The target is the GpW protein from Alphaproteobacteria, possibly a single domain of it. Its binding site is mostly helical surface with adjoining loops, and the binder is a 94-residue helical miniprotein. The structures and binding effects described here, however plausible, are computed rather than measured.

Target sequence: MAIPATELETLRDELVRSRAQGLRVVMYEGHRTEYATDAEMAAAIADLDRRIAAAGSARPRTIAFTSSKGL

Starting binder: SEIIDIVKNNLKLGERVLKIAMNSPEAKKKQKNLSKAAKDLEKIAKKFEKAGGDEKKIKKLIKKIQKALQNFLSKLAAAILAILADEDAAAAHQ

Predicted starting complex, target first:
Amino acid sequence: MAIPATELETLRDELVRSRAQGLRVVMYEGHRTEYATDAEMAAAIADLDRRIAAAGSARPRTIAFTSSKGL
Amino acid sequence: SEIIDIVKNNLKLGERVLKIAMNSPEAKKKQKNLSKAAKDLEKIAKKFEKAGGDEKKIKKLIKKIQKALQNFLSKLAAAILAILADEDAAAAHQ
Repeated sequence: MAIPATELETLRDELVRSRAQGLRVVMYEGHRTEYATDAEMAAAIADLDRRIAAAGSARPRTIAFTSSKGL
Repeated sequence: SEIIDIVKNNLKLGERVLKIAMNSPEAKKKQKNLSKAAKDLEKIAKKFEKAGGDEKKIKKLIKKIQKALQNFLSKLAAAILAILADEDAAAAHQ
């Protein structure tokens, strides 16, 4: 069963939060440490973003995607 | 405490990823690594909660949390990438 786009979006948003929290933890003592996991997290987020864009980016529809027309 | 809240939030994310990985054959090995990393992180967080204001103990446990969380995040990213690679393989097959 394929992963739904809404689950990919939720996972991506949580991973962004987790990445930021990881940074806060490595700086918790005010001592600098290596951020090797930051790059790994960024790669996973980027992959999720590409798939979310692909799932929501069907061929551009010239009519059905104009929200102001009320169609 | 903020550091414990961060750990608990990340452990919840790990549980969600583990559930998704159950349906992903190539992610199964990554699932075991992530599960172990999550258990190790949870153990250290419980020790931190029980340390009671001993400054020397807390400082040492913060170092352990930093290391355990970094390892957990590495396993989490690997599990997600494996799940997504499985999606590609499935999509390419008809």

Each design mutates the parent, meaning the best binder so far, and is compared with it.

## Design 1: position 22

Does Met22Thr lose or gain predicted affinity? Neither, so the starting binder remains the parent. This binder loop position makes no steady contact with the target as methionine or threonine, which probably explains its tolerance.

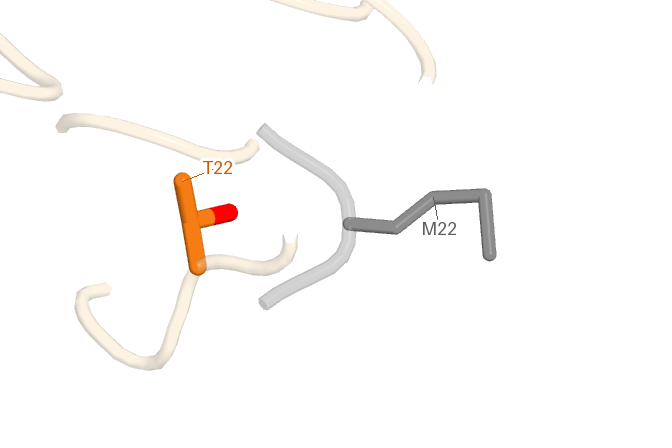
Met22Thr, with the old side chain in gray and the new in orange; target residues, blue in close-ups, are too distant to appear. These views use one predicted model apiece and draw its polar contacts as dashes; the text follows the consensus of the predictions, so the two can differ.

## Design 2: position 23

Does Asn23Asp weaken the modelled interaction? No, it is essentially unaffected, and the parent stays. The mutation adds a negative charge to the same binder loop, but neither side chain engages the target consistently.

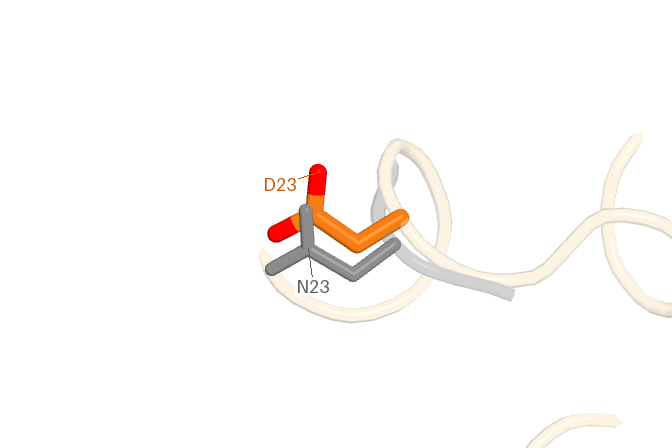
Asn23Asp, with no target residue near enough to draw.

## Design 3: position 73

Is the Leu73Ile variant expected to bind less or more avidly? Less avidly, and it is dropped. In binder helix 3, leucine rests against target Met41, and isoleucine also reaches Thr37. However, binder Gln70, Ala77 and Ile80 lose contact with target Thr37, Met41 and Leu48, respectively. Branching close to the backbone may disturb how the helix sits.

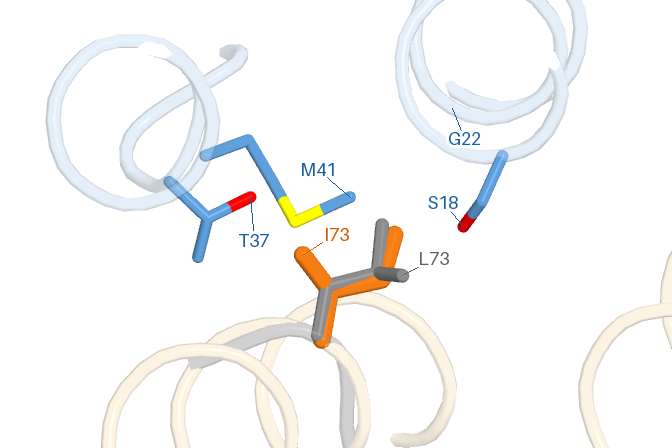
Leu73Ile beside target Ser18, Gly22, Thr37 and Met41.

## Design 4: positions 22, 44, 59 and 73

Is Met22Thr + Ile44Leu + Lys59Thr + Leu73Gln predicted to enhance affinity, reduce it or be neutral? It enhances predicted affinity, and all four mutations enter the new parent.

Binder positions 22 and 44, the latter in helix 2, have no steady target contact before or after. In helix 3, Lys59 only grazes target Glu29, whereas Thr59 lies against His31. Binder Gln73 keeps leucine's contact with target Met41 and adds hydrogen bonds to Ser18, Tyr35 and Thr37. Satisfying these polar groups is a plausible source of the gain, but the combination prevents crediting any one mutation.

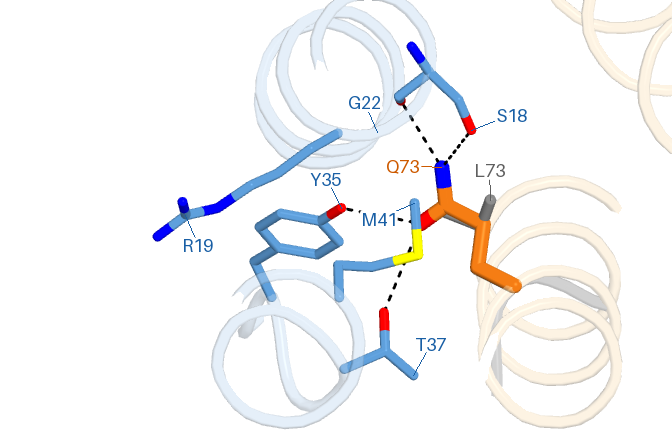
Leu73Gln among target Ser18, Tyr35, Thr37 and Met41.

## Design 5: position 66

Does the Gln66Met variant gain or lose affinity in the prediction? It loses affinity and is set aside. From binder helix 3, glutamine hydrogen-bonds to the backbone of target Val25 and His31. Methionine still touches target Val25 and Val26 but gives up those bonds and the contact with Thr33, suggesting that nonpolar packing cannot replace the amide.

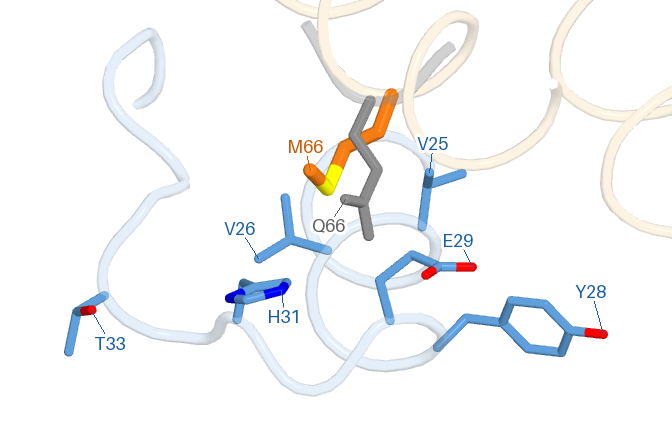
Gln66Met near target Val25, Val26, His31 and Thr33.

## Design 6: position 9

Does Asn9Tyr loosen the computed interaction? No, it barely changes, and Asn9 stays. In binder helix 1, asparagine hydrogen-bonds to target Gln21. Tyrosine instead bonds to the target's Glu14 backbone and lies along Glu14, Arg17 and Gln21. Binder Glu2, Ile3 and Ile6 each lose some packing, perhaps offsetting the ring's wider reach.

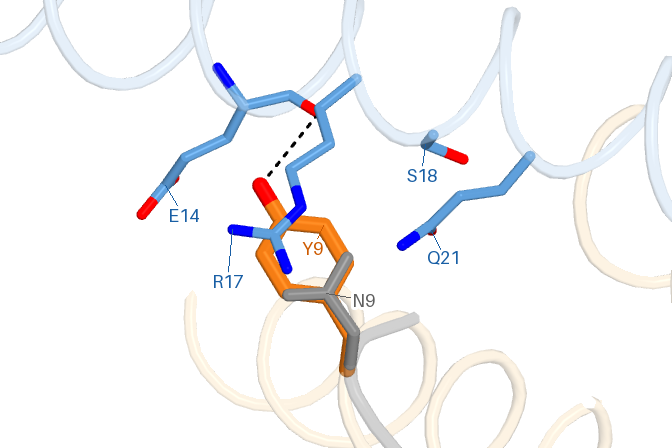
Asn9Tyr beside target Glu14, Arg17 and Gln21.

## Design 7: position 81

Should we expect Leu81His to bind less or more avidly? About equally in the prediction, so leucine is kept. Both side chains reach from binder helix 3 to target Ala44 and Asp47. Histidine adds contact with target Ala43 and a hydrogen bond to Asp47, which may only repay the cost of displacing water from these polar groups.

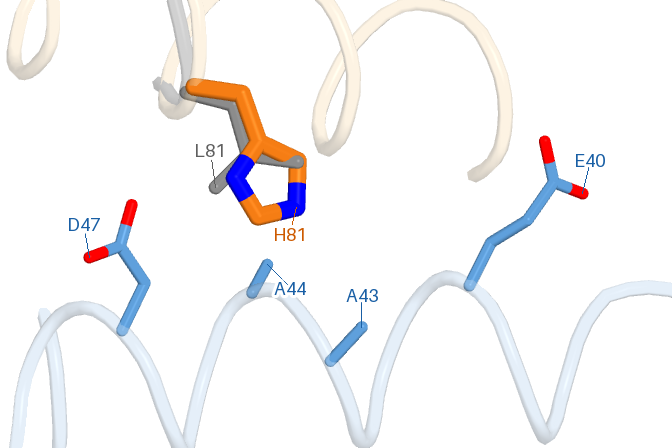
Leu81His facing target Ala43, Ala44 and Asp47.

## Design 8: position 10

How would you classify the predicted effect of Asn10His? It is affinity-enhancing, and His10 is carried into the new parent. In binder helix 1, asparagine hydrogen-bonds to target Ser18 and Gln21. Histidine bonds to the Ser18 backbone and settles against both residues. The ring may cover this polar patch better, although binder Gln73 loses its bond to the side chain of target Ser18.

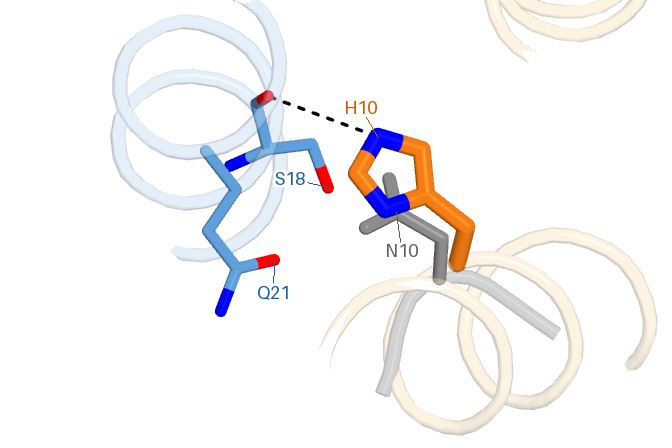
Asn10His against target Ser18 and Gln21.

## Design 9: positions 66, 70, 84 and 88

Is affinity predicted to fall or rise with Gln66Met + Gln70Asn + Leu84Trp + Asp88Gln? It falls sharply, and none of these helix 3 mutations is kept.

In the parent, Gln66 and Gln70 hydrogen-bond to the target backbone, Leu84 meets target Leu48 and Arg51, and Asp88 forms a salt bridge with Arg51. The variant cannot be placed reliably on the target, so its contacts are unknown. Gln66Met is already unfavorable alone, but a shorter amide, a bulky ring and a lost charge could each contribute.

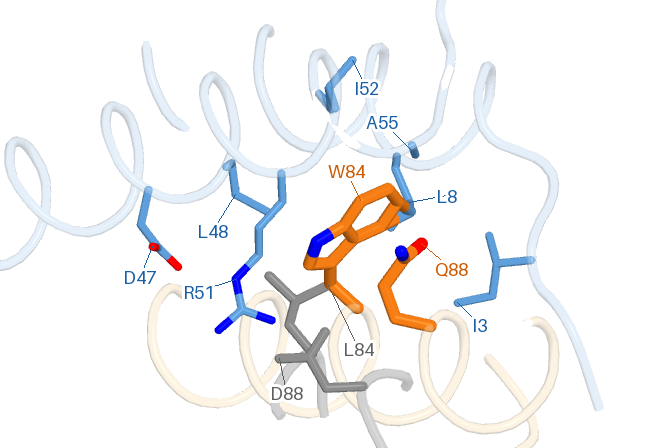
Leu84Trp and Asp88Gln, with target Asp47, Leu48 and Arg51.

## Design 10: position 70

Does Gln70Leu weaken the predicted interaction? Yes, greatly, and the parent stands. Binder Gln70 hydrogen-bonds to the backbone of target Glu34, Ala36 and Thr37 while resting on Tyr35. Leucine's side chain cannot form hydrogen bonds and contacts only target Val26, probably leaving that stretch of backbone without a partner.

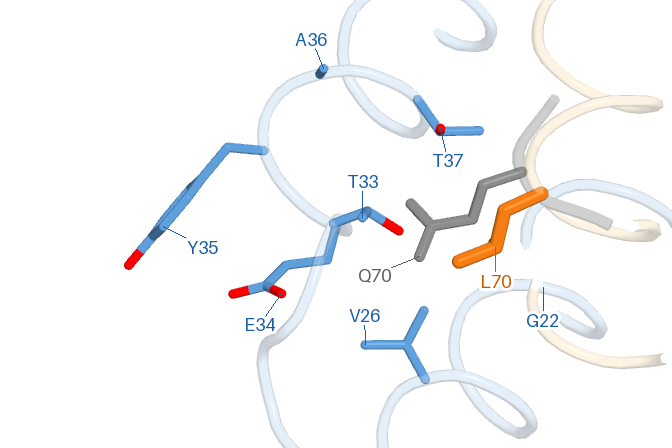
Gln70Leu near target Val26, Glu34, Tyr35, Ala36 and Thr37.

## Design 11: position 70

Does Gln70His bind less or more avidly in the model? Far less avidly, so Gln70 remains. Histidine bonds to the backbone of target Gly22 and touches Thr37, but reproduces none of glutamine's backbone bonds. Taken with the leucine result, this suggests that the site needs the amide's reach and geometry, beyond polarity alone.

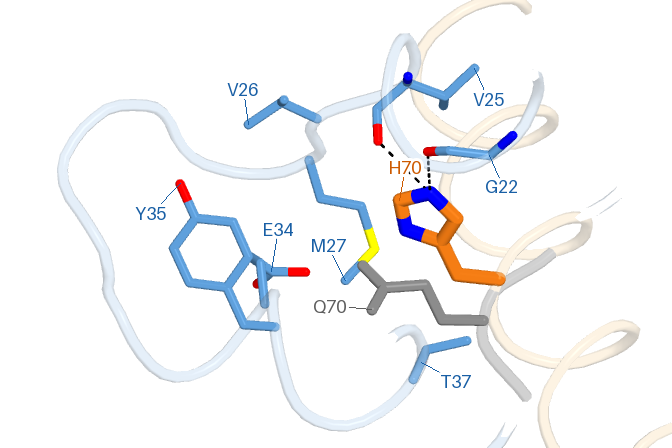
Gln70His near target Gly22, Glu34, Tyr35 and Thr37.

## Design 12: position 13

Is Leu13Phe enhancing, reducing or neutral for computed affinity? It is neutral and is not adopted. In binder helix 1, leucine contacts target Glu14 and Leu15, and phenylalanine extends to Leu11. The extra packing may be cancelled out as binder Arg16 loses its salt bridge to target Glu14.

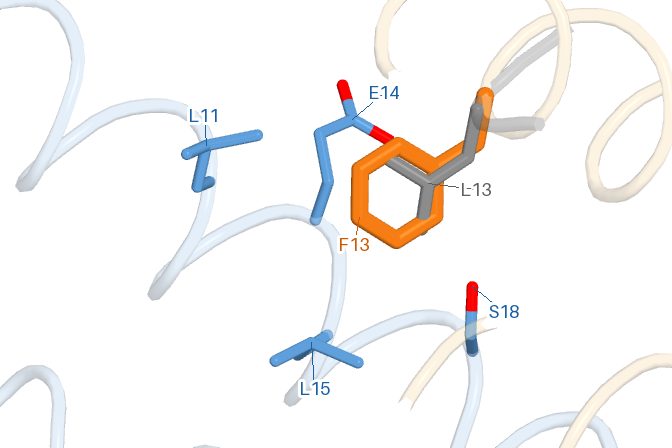
Leu13Phe against target Leu11, Glu14 and Leu15.

## Design 13: position 77

Does Ala77Pro cost or add predicted affinity? It costs a great deal and is discarded. Binder Ala77 touches target Glu40, and proline touches both Glu40 and Met41, so the local contacts do not explain the loss. Proline lacks the backbone NH that a helix relies on and probably distorts binder helix 3.

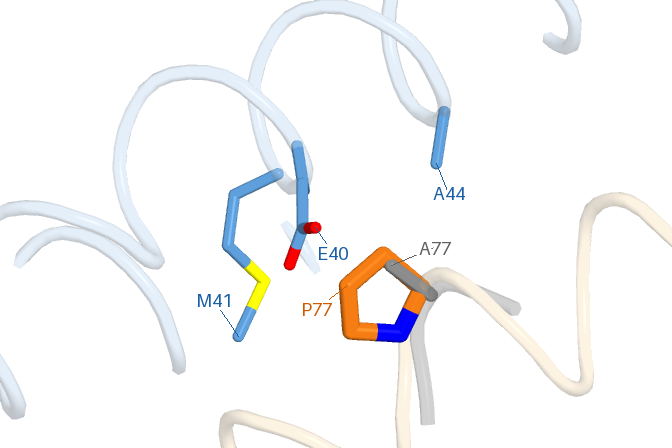
Ala77Pro beside target Glu40, Met41 and Ala44.

## Design 14: position 13

Is Leu13Tyr expected to weaken the interaction? No, the prediction is much the same, and Leu13 stays. Tyrosine keeps contact with target Glu14, trades Leu15 for Ser18 and hydrogen-bonds to Gln21. This binder position appears to accommodate several large side chains without a clear preference.

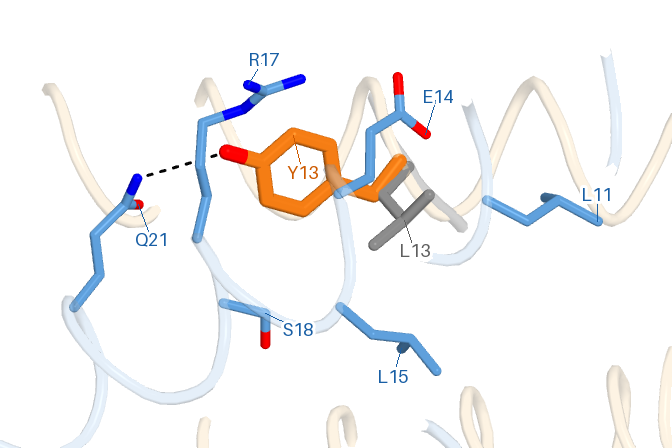
Leu13Tyr near target Glu14, Leu15, Ser18 and Gln21.

## Design 15: position 88

Is the Asp88Glu variant predicted to bind less or more avidly? Equally avidly, leaving the parent unchanged. Either acid reaches from binder helix 3 to form a salt bridge with target Arg51, whose long, flexible side chain can presumably absorb the difference in length.

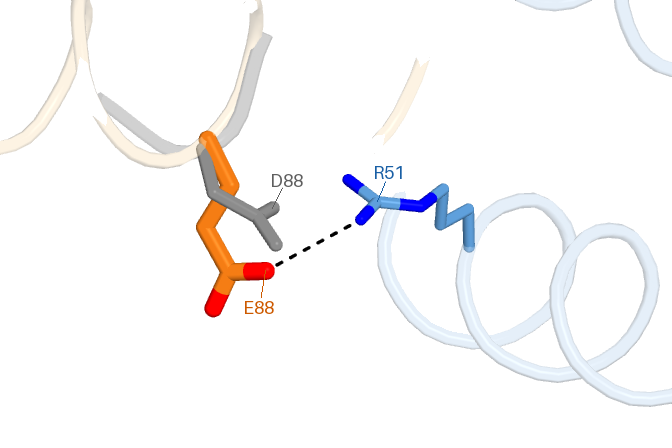
Asp88Glu with target Arg51.

## Design 16: position 77

Would you class Ala77Val as enhancing, reducing or neutral? It is predicted to enhance affinity and becomes the parent. Binder Ala77 touches the charged target Glu40, whereas valine nestles against Met41 and Ala44. Its extra methyl groups likely fill this nonpolar patch while, unlike proline, preserving the helix's backbone hydrogen bonding.

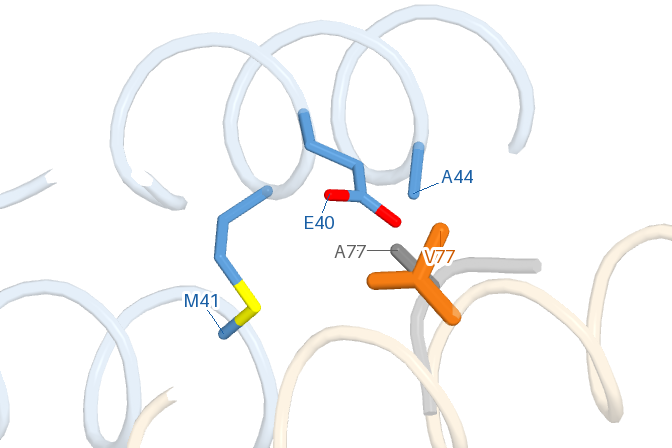
Ala77Val beside target Glu40, Met41 and Ala44.

## Design 17: position 73

Does Gln73Gly lose or gain modelled affinity? It loses heavily, and Gln73 is retained. The binder's glutamine hydrogen-bonds to target Tyr35, Thr37 and the Ser18 backbone and leans on Met41. Glycine only brushes target Thr37 and Met41. It probably leaves a gap among those polar groups and may also loosen the helix.

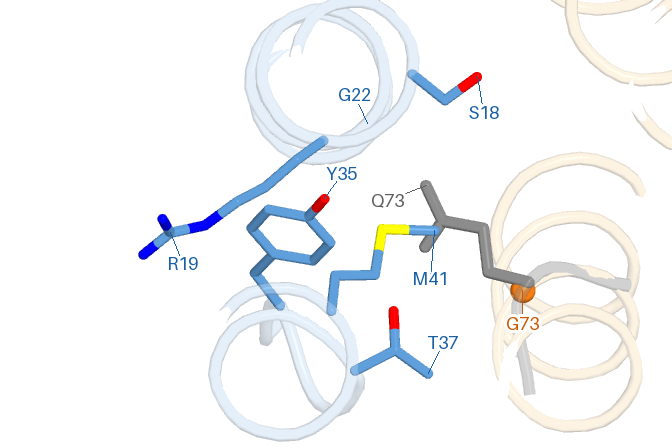
Gln73Gly among target Ser18, Tyr35, Thr37 and Met41.

## What this target wants

The best binder is design 16, which carries Asn10His + Met22Thr + Ile44Leu + Lys59Thr + Leu73Gln + Ala77Val. Its predicted binding is far better than that of the start, and its interface is modelled with confidence.

Final binder: SEIIDIVKNHLKLGERVLKIATNSPEAKKKQKNLSKAAKDLEKLAKKFEKAGGDEKKITKLIKKIQKALQNFQSKLVAAILAILADEDAAAAHQ

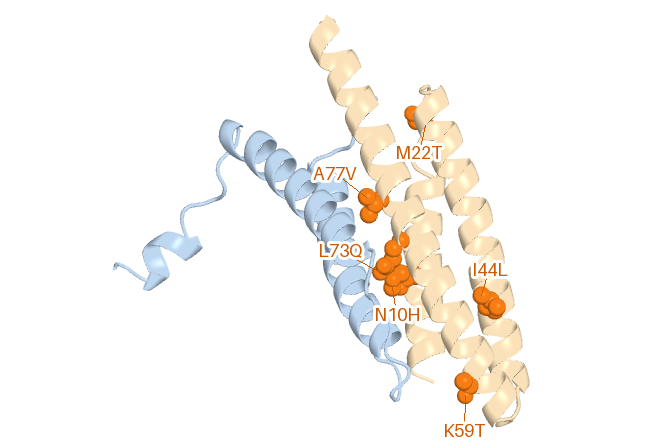
The final complex, with the target pale blue, the binder pale orange and side chains that differ from the start as orange spheres.

The predictions favor glutamines at binder positions 66, 70 and 73 in helix 3, all of which hydrogen-bond to the target backbone. Beside them, they favor a compact nonpolar valine at 77 against target Met41 and Ala44. In binder helix 1, they prefer histidine to asparagine at 10, over target Ser18 and Gln21.

Around this core, binder Ile3, Ile6 and Leu69 cover target Val25, while binder Leu76 and Ile80 meet target Leu15. Salt bridges join binder Glu2, Arg16 and Asp88 to target Arg24, Glu14 and Arg51, respectively, and either acid serves at 88. Of these supporting positions, only 88 is varied here. Binder positions 9, 13, 22, 23 and 81 tolerate the mutations tried without a predicted gain.

The predictions argue against methionine at binder position 66, leucine or histidine at 70, isoleucine or glycine at 73, and proline at 77. Above all, they favor keeping an intact helix 3 with its amides paired to the target backbone.